User: I have an antibody Fv designed against acyl carrier protein.

Target: MDNVADRVKKVVVEQLGVNEDEVTNEASFVDDLGADSLDTVELVMALEEEFDCEIPDEEAEKIATVQQAIDYVSAHIPAKDA

Starting design: VH: QVQLQETGGGLVQPGASMKLSCKASGFDFSYYAMYWVRQRPGQGLEWVAWISASGEGTDYNDKVKGRATITRDTSSNTAYLQMSSLTSEDTAVYYCARGHRGLRYWGQGTTVTVSS VL: DIVLTQTPLTLPVSPGQRATISCRASQSLSRLGLNALQWYQQKPGQPPKLLVYWASRLESGVPARFSGSGSGTDFTLTIHPVEPEDFATYFCQQRLTRRRTFGGGTKLEIK

Modelled complex:
């Protein structure tokens, strides 16, 4: 089973201190979930840790929504555990 | 209030194994990565192991890789560090710490002494 | 791994004076315009206590006499004025990677 989306949402809940129900795929980190610039850097680094992936600065700047984070991680990790 | 409490330290013989526990309370354990950090007598701090919040990712200091296993049990809010083939170099105070946003919360530590 | 080198190893100061502790990283700690370095205070028999995060931001409850500065590979913790409760060991720690490496420590001693 692929659980990338669930793991991404778990990171978002922890890093931003939001309720699980607020973390929809379409949610914007800044506009919908209340992230400031420090929160977004923390979030990017937490995603790199969780998935053992690299997110270059120029790609990190493009990740503004939960779905964009899921898409990036899904495209940049090799295999997933169930 | 965030609390972490390590147990399982003590005197062990060289070549033996140990298993340390870190009991967490005051936060939702399932959302946080956990770290083990140790401090040898009179020396600095040394990262030992990391486990992701999901439990699917682990990583180890090269000095312990191959003989250390970090695990977690969300039903008991406890993280574990198991190490085998202990030597005097492993004598230290072992701390657990909660990940994310740096290592802000630490336990009080448990002392492991590996004597000849 | 990222190596952090702290200087000095021992820093004797008198209460009321300025203490300056240096941390040098083996590679840049810059990420997205911020520096991934933290400072900790540790007293005997206690776990480390976070003082400064992201190189220059004070943790809640830490007195304003502590300040962090620096960027890239060179970082400084300054204590001014030094108070009697500040005599302790201080560590820098990088968080650029999950393999959290620490500096070797600087022991602040009463002169």
């Amino acid at each position: 089973m692929d659980n990338v989306a669930d793991r991404v949402k778990k990171v978002v809940v922890e890093q931003l201190g939001v309720n699980e129900d607020e973390v929809t795929n379409e949610a914007s980190f800044v506009d919908d979930l209340g992230a400031d610039s420090l929160d977004t850097v923390e979030l990017v680094m937490a995603l790199e840790e969780e998935f053992d992936c690299e997110i270059p600065d120029e790609e990190a700047e493009k990740i503004a929504t939960v779905q964009q984070a899921i898409d990036y991680v899904s495209a940049h990790i090799p295999a997933k555990d169930a | 209030q965030v609390q972490l409490q390590e147990t399982g330290g003590g005197l062990v013989q060289p070549g033996a194994s140990m298993k340390l526990s870190c009991k967490a309370s005051g936060f939702d354990f399932s959302y946080y990565a956990m770290y083990w950090v140790r401090q040898r007598p009179g020396q600095g701090l040394e990262w030992v192991a990391w486990i992701s919040a999901s439990g699917e990712g682990t990583d180890y200091n090269d000095k312990v890789k191959g003989r250390a296993t970090i695990t977690r049990d969300t039903s008991s809010n406890t993280a574990y560090l198991q190490m085998s083939s202990l030597t005097s170099e492993d004598t230290a105070v072992y701390y657990c710490a909660r990940g994310h946003r740096g290592l802000r919360y630490w336990g009080q530590g448990t002392t492991v002494t590996v004597s000849s | 791994d990222i190596v952090l080198t702290q200087t000095p190893l021992t820093l004797p100061v008198s209460p009321g004076q300025r203490a300056t502790i240096s941390c040098r990283a083996s590679q840049s700690l810059s990420r997205l315009g911020l520096n991934a370095l933290q400072w900790y205070q540790q007293k005997p028999g206690q776990p480390p206590k976070l003082l400064v995060y992201w190189a220059s931001r004070l943790e809640s409850g830490v007195p304003a006499r502590f300040s962090g500065s620096g960027s890239g590979t060179d970082f400084t913790l300054t204590i001014h004025p030094v108070e009697p409760e500040d005599f302790a060991t201080y560590f820098c720690q990088q968080r650029l990677t999950r393999r959290r490496t620490f500096g070797g420590g600087t022991k602040l001693e009463i002169k």

How does it sit?

Reply: Every structure and binding effect here is computed, not measured. H: and L: mark the binder's heavy and light chains, target residues have no prefix, and numbering is sequential along each chain.

The Fv covers a largely acidic, helical face. Arginines supply salt bridges: H:R101 to D39, L:R95 to E42, L:R31 to E48 and D57, L:R100 to E49, and L:R98 to D52. L:L32, L:L34 and L:W54 share a hydrophobic patch formed by L38, V41, V44 and M45. Toward the target's N-terminus, H:Y31 and H:Y32 lie against K10, V13 and E14, while H:E56 pairs with R7.

User: Does H:S30D + H:Y32F + L:L34V + L:R95S sacrifice binding strength?

Reply: Yes, predicted strength drops, so the start remains the running best. H:F32 still touches E14, and L:V34 still meets L38 and V41. But serine cannot replace L:R95's salt bridge to E42, and position H:30 loses its backbone hydrogen bond to K10. The whole pose shifts, making blame hard to assign.

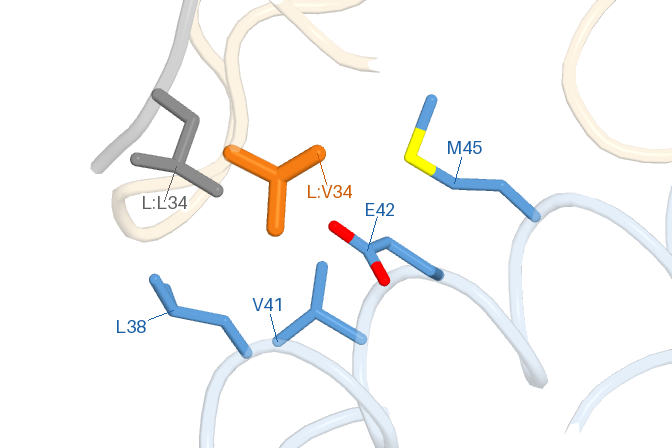
L:L34V beside L38, V41, E42 and M45, with the old side chain gray, the new one orange and target residues blue. Dashes in these pictures mark polar contacts in a single prediction; only those that persist from model to model count as bonds in the text.

User: Is H:Y31L + L:L96K something I'd regret ordering, binding-wise?

Reply: No, it improves predicted binding and becomes the running best. Leucine gives up the tyrosine's V13 contact and E20 hydrogen bond, settling against K10 and E14. L:L96 only grazed M45, and the lysine makes no lasting contact, though its charge may suit this acidic target. Elsewhere, H:Y35 gains a hydrogen bond to E49 and H:W50 reaches D52. Neither mutation can be credited alone.

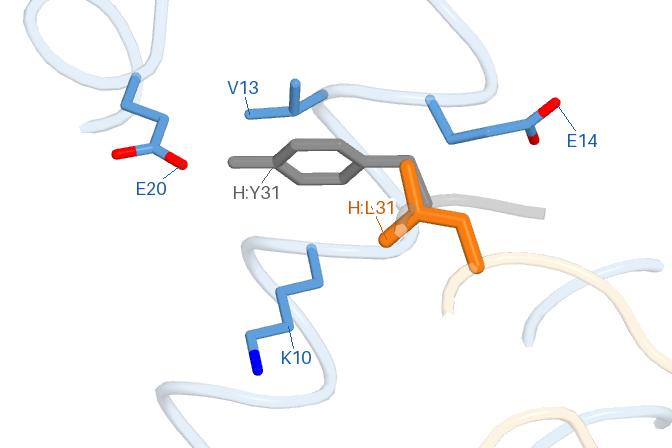
H:Y31L with K10, V13, E14 and E20.

User: Should H:L31N + H:G57S + L:L34F + L:R100P go into the affinity-maturation round?

Reply: Yes; it seems to boost predicted binding, and all four carry forward as the running best. L:F34 extends the leucine's V41 contact to S37 and L38, plausibly covering the hydrophobic patch better. H:N31 keeps E14 but leaves K10, and H:S57 brushes the stretch around E50. Proline removes L:R100's salt bridge to E49, so that pairing appears dispensable here.

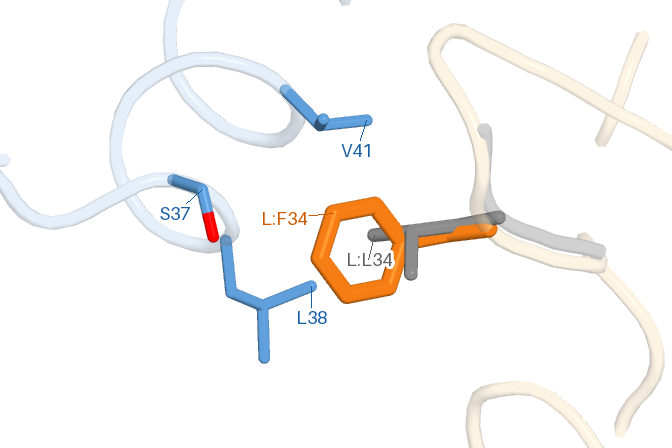
L:L34F against S37, L38 and V41.

User: What's H:S52N + H:R104D likely to do to binding?

Reply: Likely diminish it, by the prediction. Where serine rested against E50, asparagine hydrogen-bonds to it and touches E49, but H:Y32 loses E14. Position H:104 has no lasting contact either way; turning it negative may still be unfavorable with such an acidic partner.

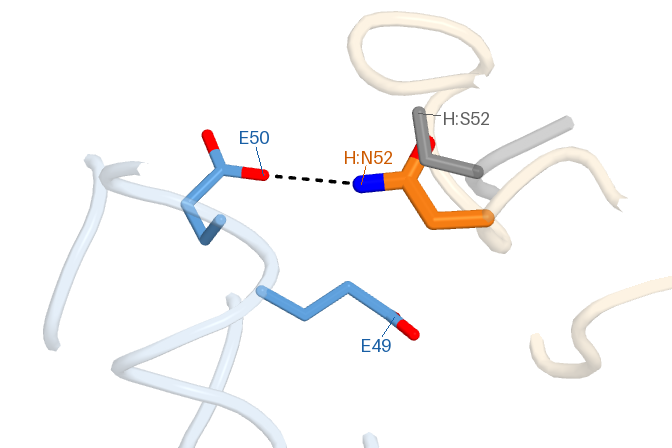
H:S52N near E49 and E50, with the old binder laid onto the new pose.

User: Would the H:S52Y + H:E56R variant bind the target weaker than the running best, or stronger?

Reply: Weaker, the model suggests. The bulky tyrosine reaches A46 and E49 and hydrogen-bonds to E14, while H:Y32 loses its own hold on E14. H:R56 finds a salt bridge with D2, but puts positive charge beside R7, the glutamate's former partner. Even an acidic target has basic spots where arginine may be unwelcome.

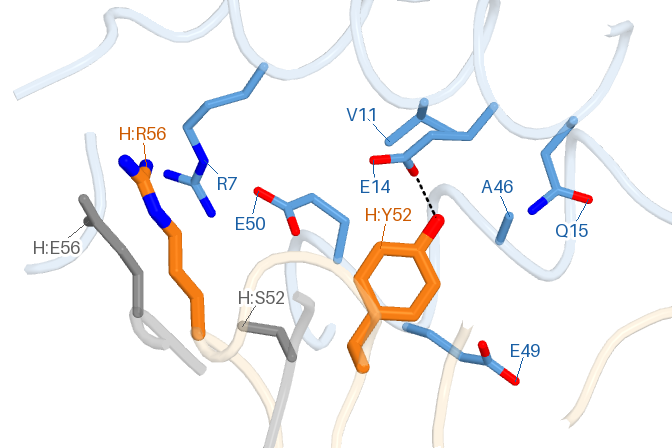
H:S52Y + H:E56R among R7, E14, A46, E49 and E50.

User: Does H:R101L + L:R98K sacrifice binding strength?

Reply: Yes, in the prediction it does. Lysine preserves L:R98's salt bridge to D52 and hydrogen bond to the C53 backbone. Leucine, however, trades H:R101's D39 salt bridge and Q15 hydrogen bonds for a nonpolar contact with M45. That looks like the costlier change.

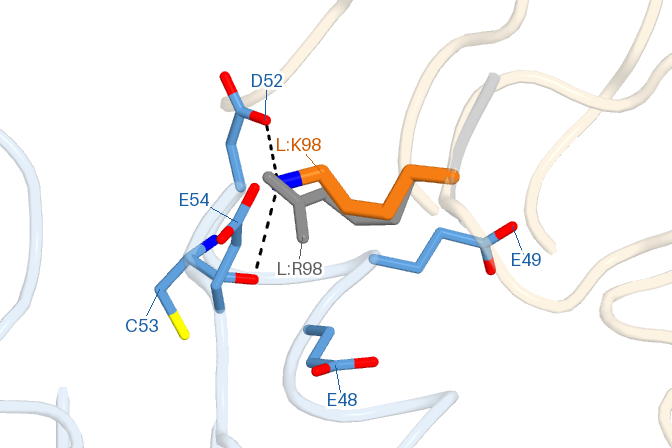
L:R98K near E48, D52 and C53.

User: Would I regret ordering H:Y32P + H:S52P, binding-wise?

Reply: Probably; predicted binding gets much worse. H:P32 loses the tyrosine's hydrogen bond and packing with E14, and H:P52 only skims E49 and E50. Neighboring H:A53 also loses its backbone bond to E50. Proline restricts the backbone and lacks an amide hydrogen, so it may distort both loops.

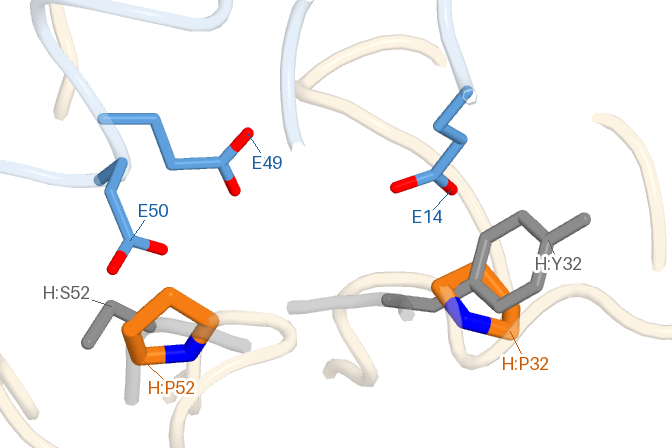
H:S52P + H:Y32P with E14, E49 and E50.

User: Should H:S54H + L:L32Y go into affinity maturation?

Reply: No; it seems to undermine modelled binding. Histidine touches R7 and keeps the backbone bond to E50, but loses the serine hydroxyl's bond there. L:Y32 reaches further than leucine, hydrogen-bonding to E48 and the I55 backbone. Those are also partners of L:R31, which loses its D57 salt bridge, so the tyrosine may compete with its neighbor.

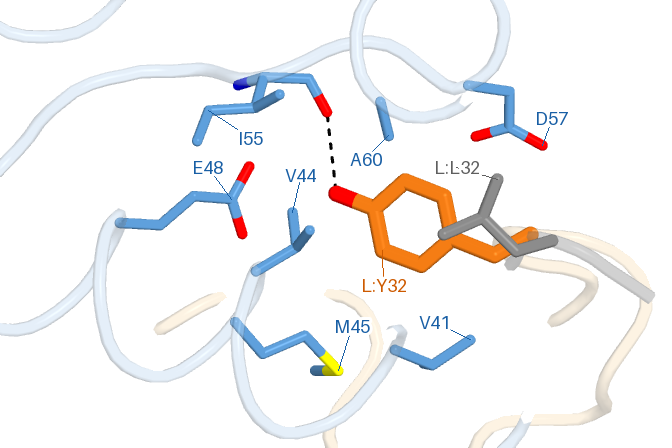
L:L32Y among V41, M45, E48, I55 and D57.

User: What's L:L32Y + L:F34G likely to do to binding?

Reply: Likely diminish it sharply, going by the model. The tyrosine makes the same contacts as before, and L:R31 again loses D57, now along with its I55 bond. Glycine has no side chain to replace the phenylalanine against S37, L38 and V41. Uncovering that patch plausibly explains the steeper fall, although H:S54 also differs between these two variants.

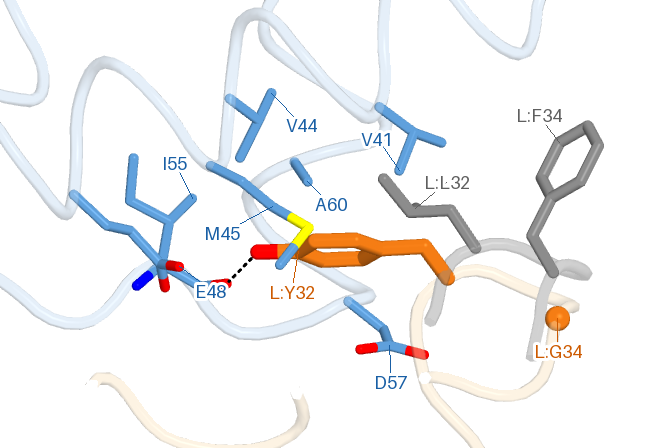
L:L32Y + L:F34G, with V41, V44, M45, E48 and D57.

User: Would H:S30Y + H:E56L + L:R31L + L:R98I bind weaker than the running best, or stronger?

Reply: Much weaker, the prediction says. H:Y30 adds packing against K10, but the other mutations replace charged side chains with greasy ones. H:L56 and L:I98 still touch R7 and D52, respectively, without the salt bridges. L:L31 abandons E48 and D57 for V41 and M45. Nonpolar contact seems a poor substitute for charge pairing at these sites.

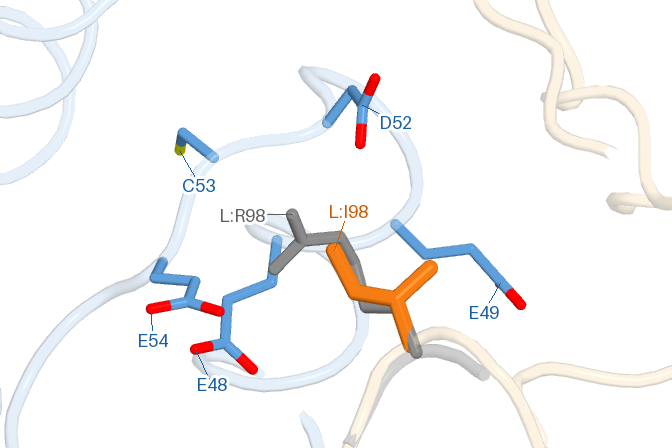
L:R98I near E48, D52 and C53.

User: Does H:S57N + L:L32G sacrifice binding strength?

Reply: Yes, a great deal of predicted strength. Asparagine turns the serine's glancing contact into hydrogen bonds with the E49 and E50 backbone, though H:Y32 loses E14. L:G32 keeps the backbone bond to D57 but none of the leucine's packing against V41, D57, A60 and E61, probably leaving a gap.

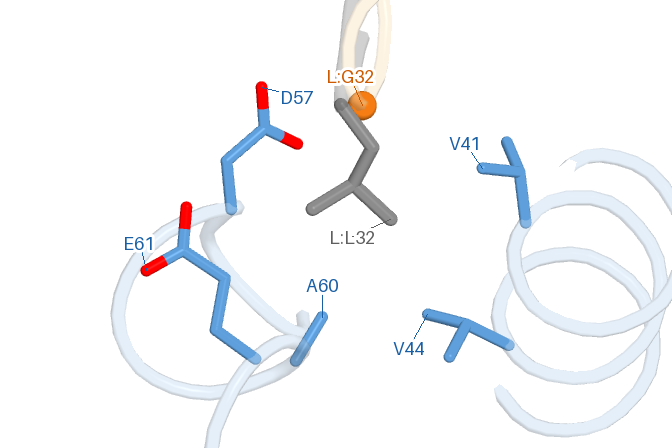
L:L32G with V41, D57, A60 and E61.

User: Is H:Y32F + H:S54T + L:R31Y + L:R95G something I'd regret ordering?

Reply: Probably; predicted binding gets far worse, and the model cannot place this variant reliably. Its new contacts are therefore unknown. It removes the hydroxyl with which H:Y32 bonded to E14 and the arginines that paired with E42, E48 and D57, and adds a methyl beside E50. Together, that may strip away too much polar anchoring.

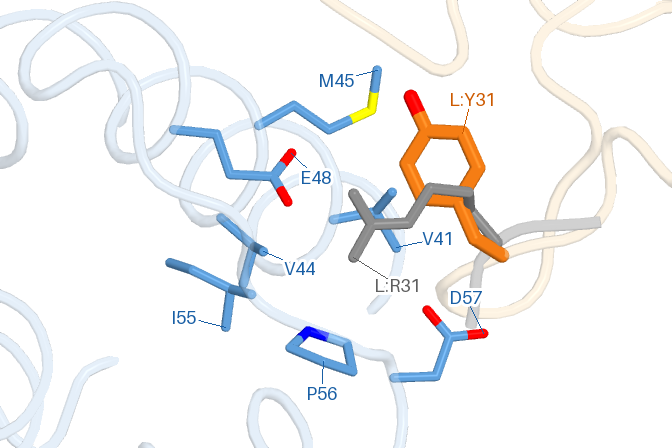
L:R31Y near E48, I55 and D57, with the variant laid onto the earlier design's pose.

User: Should H:A33H + H:S52N + H:S54I + H:S57T go into the affinity-maturation round?

Reply: No; it seems to weaken computed binding. H:H33 gains a hydrogen bond to E49, while H:Y35 loses its own. H:N52 bonds to the E50 backbone and H:T57 touches D52, but H:I54 gives up the serine's E50 bonds to lean on R7. With every position enlarged, the loops may fit less well around E49 and E50.

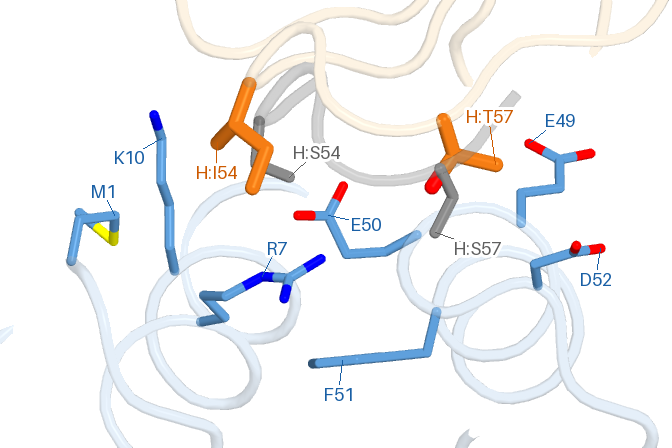
H:S57T + H:S54I near R7, E49, E50 and D52.

User: What's H:A33E + H:Y35L + H:R101V + L:R57G likely to do to binding?

Reply: Likely diminish it greatly; the prediction yields no trustworthy pose, so I can only reason from the old contacts. H:E33 puts an acid where alanine touched E49, and H:L35 cannot make the tyrosine's bond to that residue. Valine cannot replace H:R101's polar links to Q15 and D39, and glycine removes the side chain with which L:R57 touched L38.

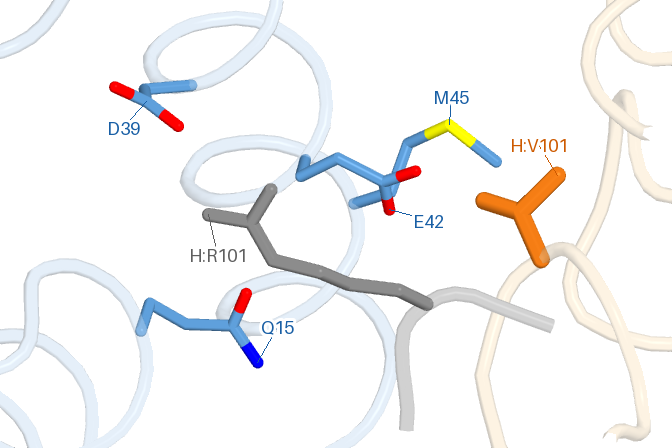
H:R101V near Q15, D39 and E42, with the variant laid onto the earlier design's pose.

User: Would the H:Y35R + H:W50R + L:R31K + L:R98K variant bind weaker than the running best, or stronger?

Reply: Far weaker, as modelled. Both new arginines form salt bridges with E49, and the lysines retain the pairings with E48, D57 and D52, so the contacts don't readily explain the size of the drop. L:K98 does lose the C53 backbone bond, and H:Y32 its bond to E14. Perhaps the two aromatics provided a shape that crowded positive charges cannot.

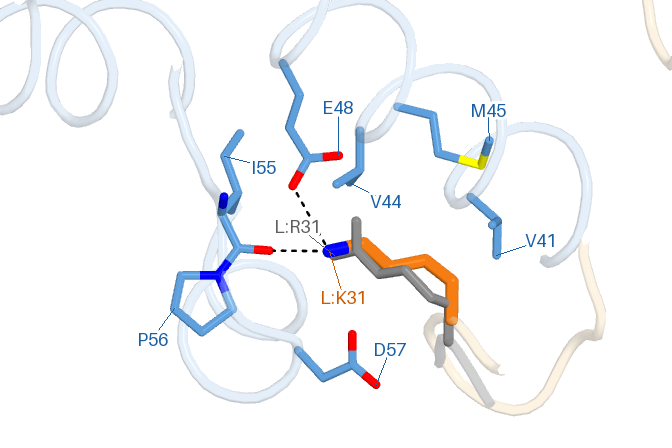
L:R31K with M45, E48, I55 and D57.

User: Does H:Y35E + H:W50Y + H:S57N + L:F34Y sacrifice binding strength?

Reply: Yes, heavily, in the prediction. L:Y34 keeps the phenylalanine's packing and adds a hydrogen bond to S37, while H:N57 again bonds to the target backbone. But H:E35 loses E49, which probably repels it, and H:Y50 lacks the tryptophan's D52 contact. H:A53 and H:S54 also lose their backbone bonds to E50.

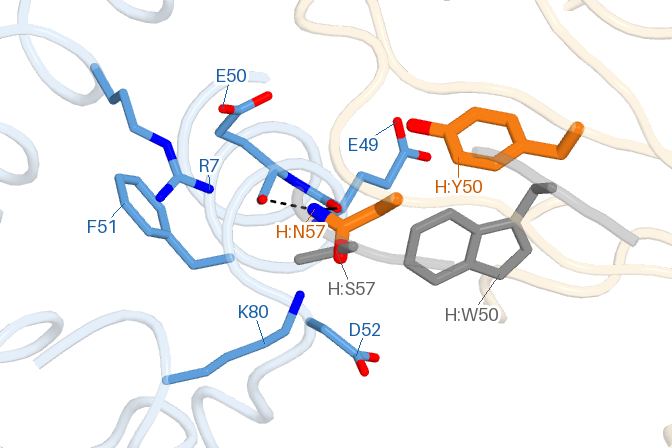
H:S57N + H:W50Y around E49, E50 and D52.

User: Would I regret ordering H:S57N + H:R101K + L:L32F + L:R95H, binding-wise?

Reply: Probably; binding is predicted to get much worse. L:F32 reproduces the leucine's contacts, and H:N57 bonds to the E50 backbone. H:K101 pairs with E42 but loses Q15 and D39, while L:H95 loses the E42 salt bridge. Arginine's broad, multi-donor tip may matter beyond its charge. H:S57N appears only in much weaker predictions, though never alone.

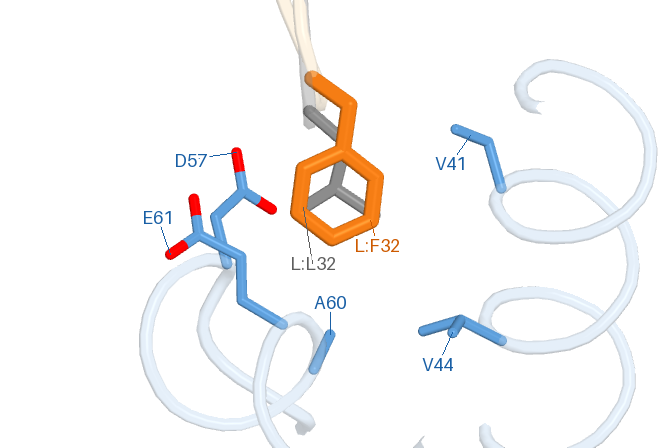
L:L32F against V41, D57, A60 and E61.

User: Which design is best overall?

Reply: The one carrying H:Y31N + H:G57S + L:L34F + L:L96K + L:R100P relative to the start. It is predicted to bind far better, with a confidently modelled interface.

Final design: VH: QVQLQETGGGLVQPGASMKLSCKASGFDFSNYAMYWVRQRPGQGLEWVAWISASGESTDYNDKVKGRATITRDTSSNTAYLQMSSLTSEDTAVYYCARGHRGLRYWGQGTTVTVSS VL: DIVLTQTPLTLPVSPGQRATISCRASQSLSRLGFNALQWYQQKPGQPPKLLVYWASRLESGVPARFSGSGSGTDFTLTIHPVEPEDFATYFCQQRKTRRPTFGGGTKLEIK

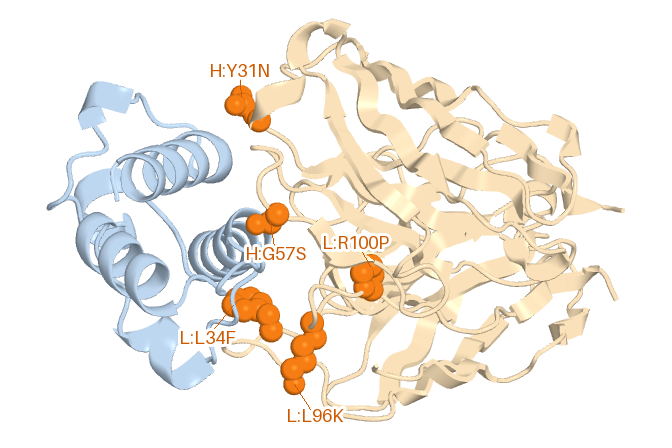
The whole final complex, with the target pale blue, the binder pale orange and side chains that differ from the start as orange spheres.

User: So what does this target want from a binder?

Reply: Mutations always came in groups, so single-position lessons are inferences. The predictions favor arginines facing the acids: H:R101 at D39 and Q15, L:R95 at E42, L:R31 at E48 and D57, and L:R98 at D52. The basic R7 suits a glutamate, H:E56.

The patch around L38, V41 and M45 favors hydrophobic cover from L:L32, L:F34 and L:W54. The aromatics H:Y32, H:Y35 and H:W50 suit E14, E49 and D52, respectively, while small residues, H:A33, H:S52 and H:S54, fit around E49 and E50.

The predictions disfavor glycine over the hydrophobic patch, prolines at H:32 and H:52, acids facing E49, positive charge beside R7, and greasy replacements for the salt bridges above. They also discourage adding a hydrogen bond or salt bridge at the expense of a neighbor's existing contacts.